Interviewer: How does the starting minibinder sit on its target, a nuclear transport factor 2 family protein from Alphaproteobacteria?

Target: MKFGTSLALAAVLFSNIAIAQDESSRRTLPPMPEIAAPVVAQGMDANTKRVADHAWSLFVRAWGTGEWEPFLALTTDDFQFHFPQGDFAGLHEGPDGKKQLMAWARYHQQAGDRIRSVLERATYGGDTAVFESAAESIPAGFYRNYEVIIFKVRGDRISALREYWNVLEPGADATGN

Starting binder: MSILERVKTMNNDEVVDAIIEEAGRNVTPEQAAELREMFRMHKTANGGLPVEQVFVLLLRMVRRHYD

In silico complex, binder last:
């Protein structure tokens, strides 16, 4: 016959396993990034609005037509490129920033992606512009999102792109009908 | 290994086939072609999405809207 000691040992083992598993999962998660004090924009730079609006128009045209070179020509050589997810995820800066931006644009040219954007709001502060838009594939029905596109301006060019997007479920008819 | 882990090693056509199989719906050749284009767009548009997120999104869409 087995003693009650065997049952008590099994209970302890189950508890320890559950605790160990929980700690292991917690330890494997990357820490949240350390964020410096937030930057608070001071007023609006009129040059920022002018350059950013131009960049926005070229960006929208690039997505609609596949003509990316005018947008790329408006970017600085030391461009900062930041996406939160996907094949180009991460913060790309220094020598890598412009390289990754150009690779991203070439990727879309080769893929043949076409998107129509509708601007919902533009917000300006300091050297930064924020564009909120709705976007859908051309032809309609294959892709829809809401997005936030952020440009930094330096001189007559943009020096950074950061974008956030969600994705909407395609409609009841996947063909866009 | 879960389907969400397995799709990370599949090519686009293989993932779409897995969506169709998992959904348990009748999918016409035309619908399958459209689903492949939807998958491609979700992987590429803007910065794209991780494949397992696209799998879940399109699986849900197929279950809701296809026979």
């Amino acid at each position: 016959m087995k003693f009650g000691t065997s049952l008590a040992l099994a209970a302890v083992l189950f508890s320890n396993i559950a605790i160990a598993q929980d700690e292991s999962s917690r330890r494997t998660l990357p820490p949240m990034p350390e964020i410096a004090a937030p930057v608070v924009a001071q007023g609006m730079d009129a040059n920022t609005k002018r350059v950013a609006d131009h960049a926005w128009s070229l960006f929208v045209r690039a997505w609609g037509t596949g003509e990316w070179e005018p947008f790329l020509a408006l970017t600085t050589d030391d461009f900062q490129f930041h996406f939160p997810q996907g094949d180009f995820a991460g913060l790309h800066e220094g020598p890598d920033g412009k390289k990754q931006l150009m690779a991203w644009a070439r990727y879309h040219q080769q893929a043949g992606d076409r998107i129509r954007s509708v601007l919902e709001r533009a917000t300006y502060g300091g050297d930064t512009a924020v564009f909120e838009s709705a976007a859908e594939s051309i032809p309609a029905g294959f892709y829809r999102n809401y997005e936030v596109i952020i440009f930094k301006v330096r001189g007559d060019r943009i020096s950074a792109l950061r974008e956030y997007w969600n994705v909407l479920e395609p409609g009841a008819d996947a063909t866009g009908n | 290994m879960s389907i969400l882990e397995r799709v990370k090693t599949m090519n686009n056509d293989e993932v779409v086939d897995a969506i169709i199989e998992e959904a348990g719906r009748n999918v016409t050749p035309e619908q399958a072609a459209e689903l492949r284009e939807m998958f491609r767009m979700h992987k590429t548009a803007n910065g794209g999405l991780p494949v397992e997120q696209v799998f879940v999104l399109l699986l849900r869409m197929v279950r809701r809207h296809y026979d």

Designer: All structures here are computed, and every verdict on binding is a prediction from a modelled interface, not a measurement. The binder's third helix lies along target D113, F142 and Y143. The following loop reaches into a pocket, placing binder N46 among target W104, H108, E147 and W165. The fourth helix covers target E169, P170 and G171.

Interviewer: Take N to S at position 46. The asparagine side chain hydrogen-bonds to target Y143 and E147. Is that a predicted gain, a loss, or neutral for binding?

Designer: A gain, so this mutant becomes the incumbent, the design to build on and compare against. Serine keeps the backbone bonds to target W104 and H108 and hydrogen-bonds to N145, E147 and E163. Its hydroxyl may suit that polar cluster better than the amide does.

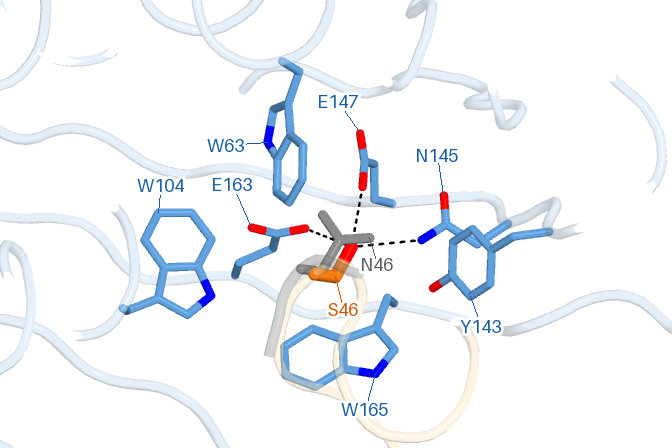
N to S at position 46, with the old side chain gray, the new one orange, and target residues including N145, E147 and E163 blue. Dashes in these pictures mark polar contacts in a single prediction; the description keeps to bonds found in a majority of the models.

Interviewer: Binder H65 rests against target G171. Is H to F at position 65 predicted to be deleterious?

Designer: Yes, deleterious. Phenylalanine touches the same glycine, so the contacts don't explain the loss.

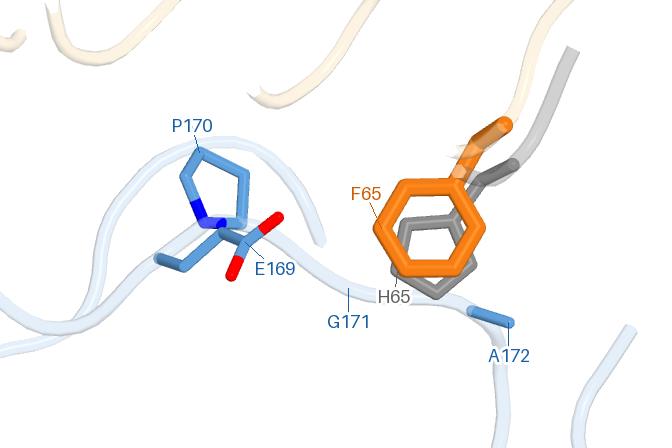
H to F at position 65, beside target E169, P170 and G171.

Interviewer: The backbone of binder G48 hydrogen-bonds to target W165. How does G to F at position 48 affect the computed favourability of binding?

Designer: It goes down sharply. The ring lies against target G86, D87 and Y107, the backbone bond disappears, and the binder shifts. The loop probably needs glycine's small size or flexibility here.

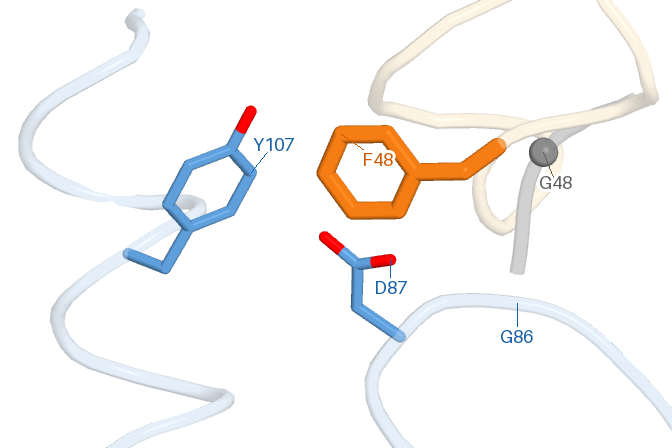
G to F at position 48 near target G86, D87 and Y107, with the old binder laid onto the new pose.

Interviewer: Consider S to Y at position 46 with L to F at position 57. The serine bonds to the pocket's polar cluster, and the leucine touches target E169 and P170. Is this mutant expected to bind more or less avidly than the incumbent?

Designer: Less avidly. Tyrosine reaches target W63 and I115 but gives up serine's hydrogen bonds, while phenylalanine lies along target V167, L168 and E169. Binder G48 also loses its bond to target W165. Either replacement could be responsible.

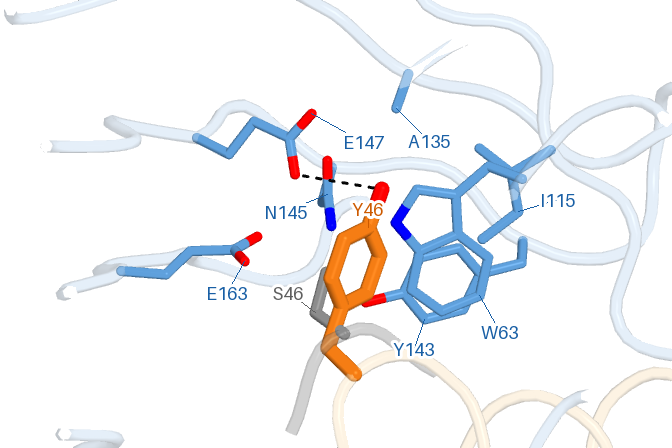
S to Y at position 46, among target W63, I115, Y143 and E147.

Interviewer: Binder M38 touches target F142 and P170, and binder M41 touches target S137 and Y143. Does M to F at position 38, with M to Q at position 41, leave predicted binding intact?

Designer: No, the pair impairs it. Phenylalanine keeps the same partners, but glutamine moves to target F142 and the pose changes. Lost packing at position 41 is a plausible cause, though this mutant can't separate the two replacements.

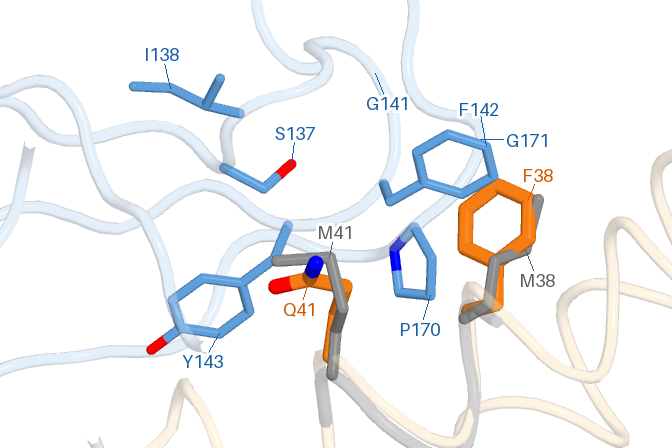
M to F at position 38 and M to Q at position 41 near target F142, Y143 and P170, with the old binder laid onto the new pose.

Interviewer: Binder E34 leans on target F142. Say whether E to D at position 34 raises predicted binding.

Designer: It doesn't; it lowers it greatly, and the binder can't be placed reliably. The shorter side chain might reach the ring less easily in this design, but there are no trustworthy contacts to check.

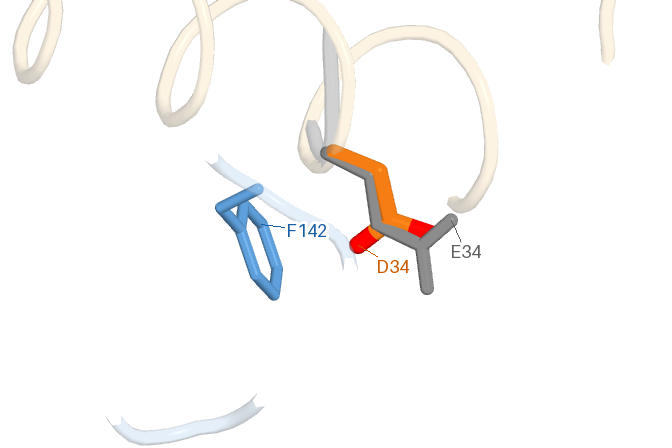
E to D at position 34 near target F142, with the mutant laid onto the earlier pose.

Interviewer: Binder E37 touches target F142 and sits near the like-charged D113, while binder L49 touches target V167. Is E to Y at position 37, with L to M at position 49, deleterious?

Designer: Yes, it is predicted to be. Both new side chains keep their packing partners, but binder S46 loses its backbone bond to target H108. Any relief of charge repulsion seems outweighed, and neither replacement can be blamed alone.

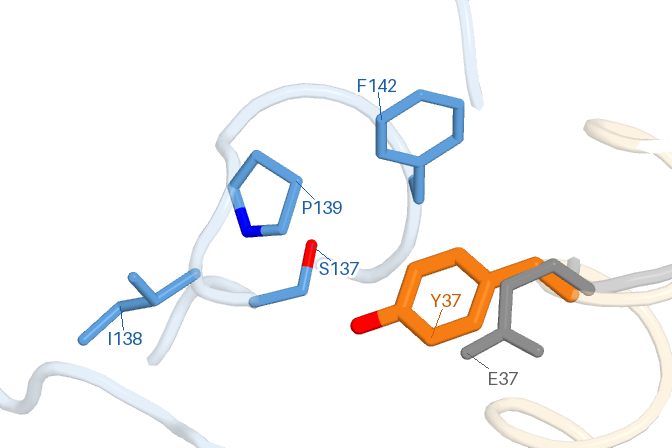
E to Y at position 37, beside target S137, P139 and F142.

Interviewer: Now pair E to D at position 34 with G to E at position 48, where the old residues contact target F142 and W165 respectively. Gain, loss, or neutral?

Designer: A large predicted loss, with no dependable pose to interpret. The aspartate already does comparable damage alone, so this says little about the glutamate.

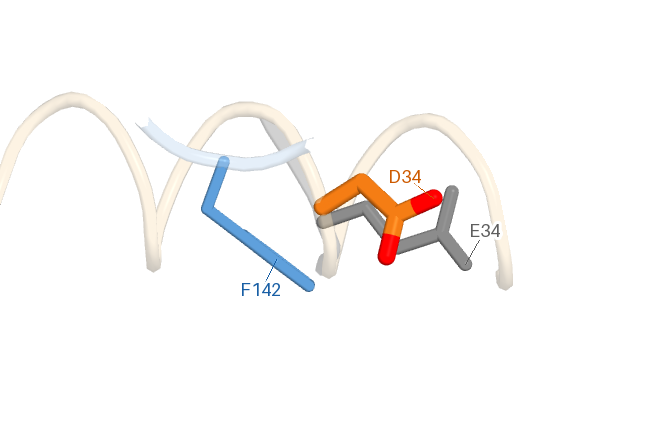
E to D at position 34 beside target F142, with this mutant laid onto the earlier pose.

Interviewer: Binder R40 forms a salt bridge with target D113. What does R to I at position 40 do to the modelled favourability of binding?

Designer: It falls steeply, and no reliable arrangement emerges. Isoleucine can't pair with aspartate, so I infer that the salt bridge helps position the third helix.

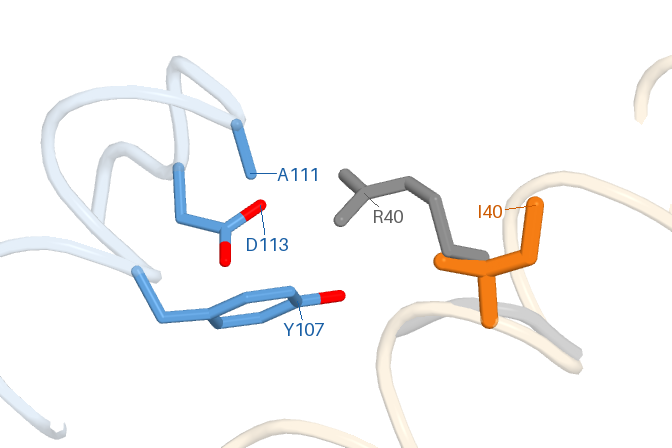
R to I at position 40 near target Y107, A111 and D113, with the mutant laid onto the earlier pose.

Interviewer: Binder L57 touches target E169 and P170, and binder R64 both lies against and salt-bridges that glutamate. With L to F at position 57 and R to K at position 64, is binding more or less avid?

Designer: Less avid, by prediction. Lysine pairs with target E169 and D173, and phenylalanine again lies along V167 to E169. Binder positions 57 and 58 both lose target P170, as in the earlier mutant with this phenylalanine. That casts suspicion on the ring without isolating it.

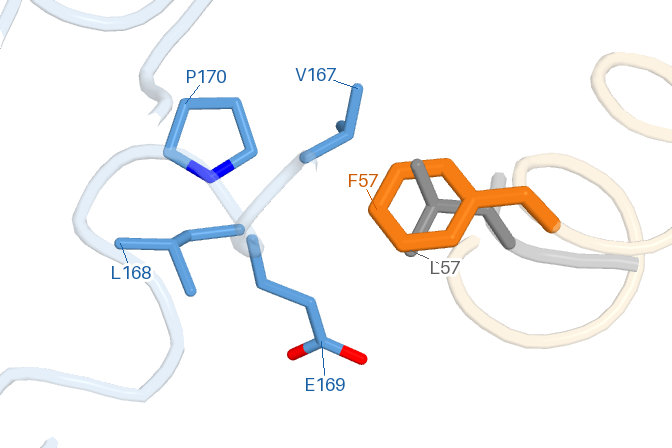
L to F at position 57, alongside target V167, L168, E169 and P170.

Interviewer: Return to binder M41, against target S137 and Y143. Does M to Q at position 41 alone leave binding intact?

Designer: No, predicted binding is badly impaired. Glutamine again leaves those partners for target F142, suggesting that a polar amide is a poor substitute for methionine's nonpolar packing.

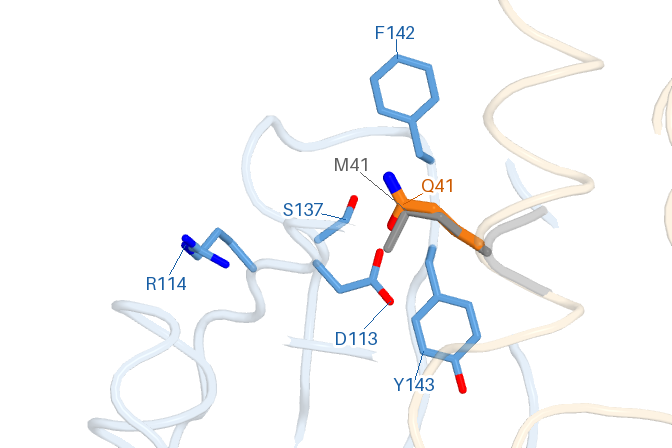
M to Q at position 41, near target S137, F142 and Y143.

Interviewer: Binder G47 only grazes the target around F83, Q85 and W165. Say whether G to N at position 47 raises computed affinity.

Designer: It doesn't; it lowers it. Asparagine meets target F83 and W165 and hydrogen-bonds to D87, W104 and H108. However, the binder shifts, its K43 loses a salt bridge to target D87, and its T44 comes off target Y107. The new bonds may not repay that displacement.

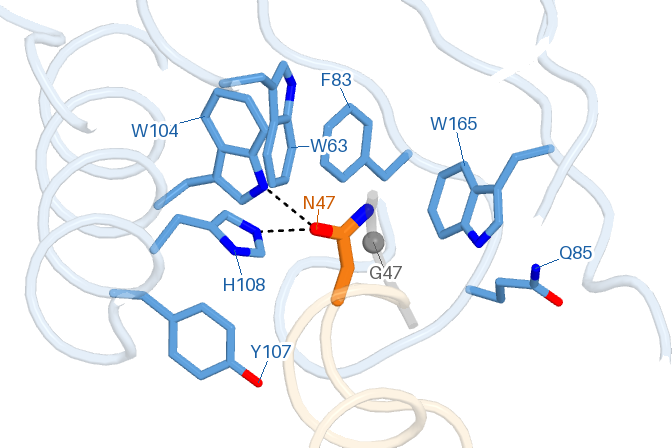
G to N at position 47, among target F83, W104, H108 and W165.

Interviewer: Take S to F at position 46 with M to Y at position 61. The serine bonds to target N145, E147 and E163, and the methionine touches target E169 and P170. Gain, loss, or neutral?

Designer: A large predicted gain, and both replacements carry forward in the new incumbent. Phenylalanine nestles against target W63, H108, D113, I115 and Y143, while tyrosine rests on P170. The binder resettles, with its F46 and G47 backbones bonding to target W165, and its G47 also to target Q85. Burying a nonpolar ring against the pocket's aromatic wall may outweigh the lost polar bonds, but the credit belongs to the pair.

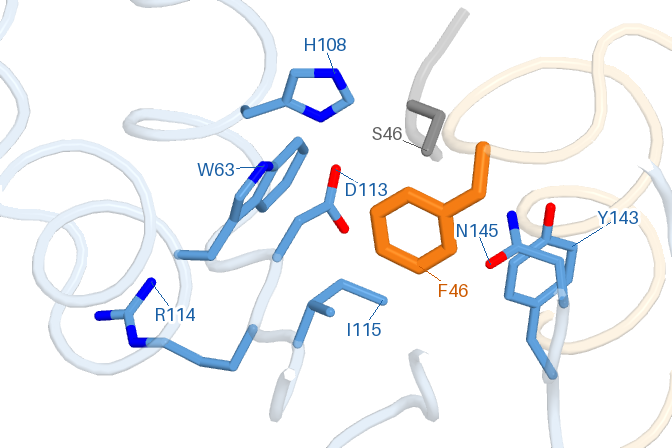
S to F at position 46, among target W63, H108, I115 and Y143.

Interviewer: With that ring against target W63, I115 and Y143, is F to K at position 46 deleterious?

Designer: Yes, severely so in the prediction. Lysine forms salt bridges with target E147 and E163, but the pose moves and binder R40 loses its bridge to target D113. Stripping water from a charge and giving up aromatic packing probably cost more than the new pairing returns.

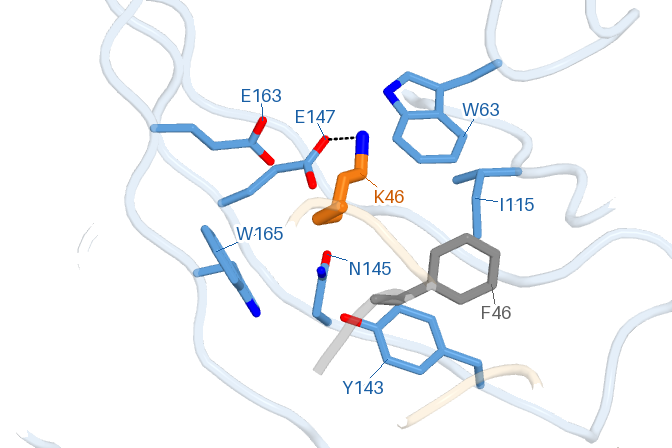
F to K at position 46, among target W63, E147, E163 and W165.

Interviewer: Binder Q53, in the fourth helix, has no lasting contact with the target. How does Q to V at position 53 affect the favourability of binding?

Designer: It is predicted to drop a long way. Valine makes no stable contact either, yet the binder moves and its F46 loses target H108 and D113. The effect looks indirect, perhaps because beta-branched valine is poorly suited to a helix.

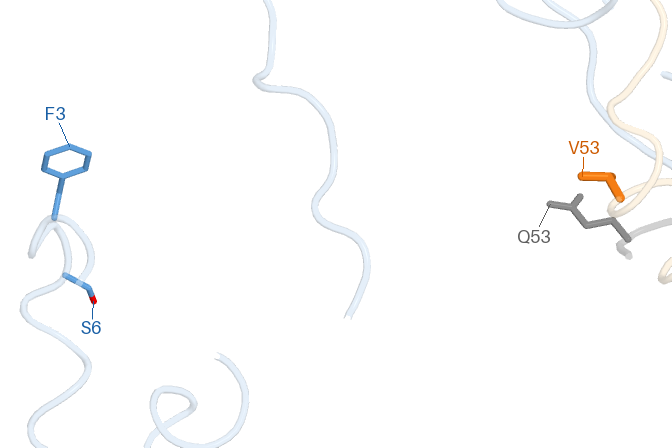
Q to V at position 53, with target F3 and S6.

Interviewer: Combine E to D at position 34 with Q to N at position 53. Only the glutamate has a steady partner, target F142. Is this mutant expected to bind more or less avidly?

Designer: About equally avidly, so the incumbent stays. The pose shifts, aspartate still touches target F142, and asparagine finds no steady partner. The earlier penalty for this aspartate apparently depends on the rest of the binder.

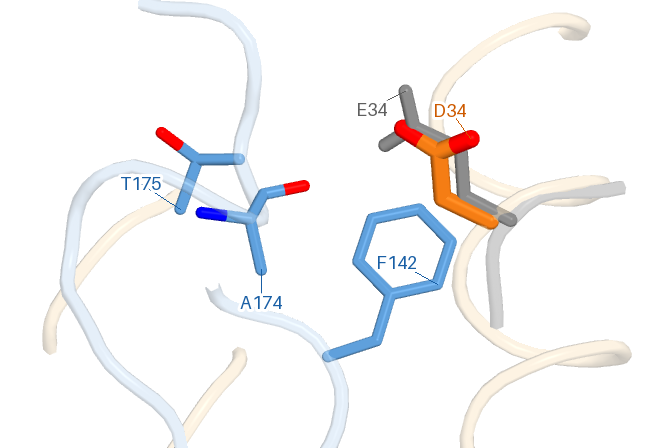
E to D at position 34, with target F142, A174 and T175.

Interviewer: Binder M41 now touches target S137, F142 and Y143. Does M to K at position 41 leave binding intact?

Designer: No, modelled binding suffers heavily. Lysine keeps those neighbours and adds a salt bridge to target D113, in an altered pose. As with glutamine, a polar end seems unwelcome against this largely aromatic patch.

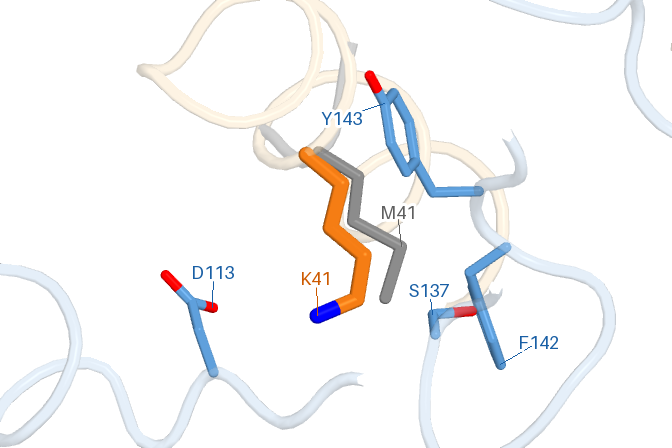
M to K at position 41 near target D113, S137, F142 and Y143, with the old binder laid onto the new pose.

Interviewer: From that same methionine and its partners, say whether M to F at position 41 raises predicted binding.

Designer: It doesn't; it lowers it greatly. The ring adds contacts with target D113 and I115, but the binder shifts. Its R40 loses the salt bridge, and its F46 loses target H108 and D113. A rigid ring probably crowds its neighbours, so being nonpolar appears insufficient here.

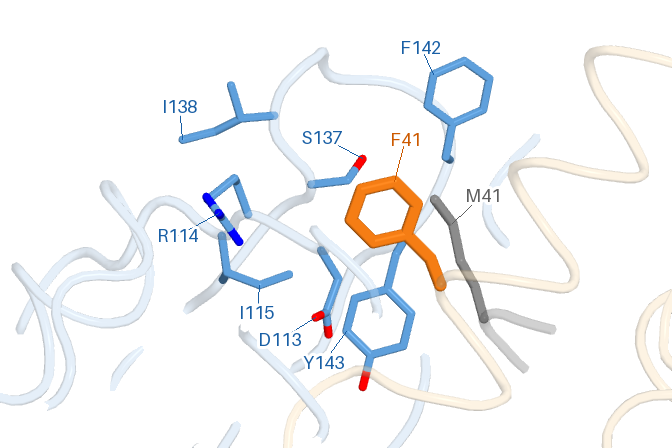
M to F at position 41, among target D113, I115, F142 and Y143.

Interviewer: Which design comes out best overall?

Designer: The one with N to F at position 46 and M to Y at position 61, relative to the start. It is predicted to bind far better than the starting design, with a confidently modelled interface.

Its sequence: MSILERVKTMNNDEVVDAIIEEAGRNVTPEQAAELREMFRMHKTAFGGLPVEQVFVLLLRYVRRHYD

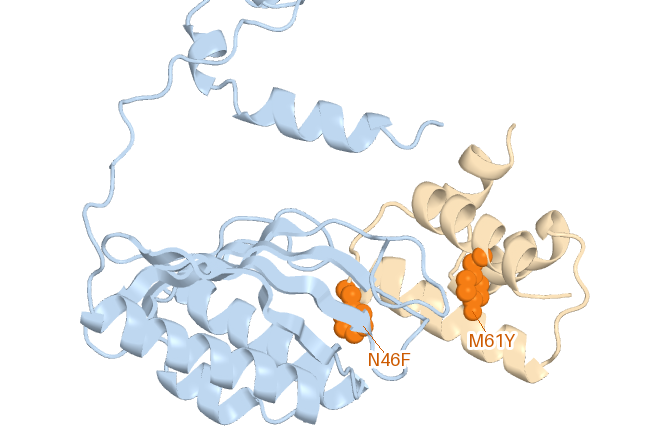
The whole final complex, with the target pale blue, the binder pale orange, and side chains that differ from the start as orange spheres.

Interviewer: What does this target want from a binder?

Designer: The predictions favour phenylalanine at binder position 46, in the pocket by target W63, I115 and Y143, together with tyrosine at 61 on target P170. They favour glycines at binder positions 47 and 48, and a flexible, nonpolar methionine at 41 against target F142 and Y143. Around that core, binder R40 pairs with target D113, binder R60 and R64 pair with target E169, and binder L57 rests on target P170.

They disfavour lysine at binder position 46, larger residues in place of the loop glycines, polar or aromatic replacements at 41, isoleucine at 40, and valine at 53 despite its lack of steady contact. An added salt bridge or hydrogen bond is best judged by what it displaces, since several mutants gain one and still lose predicted affinity.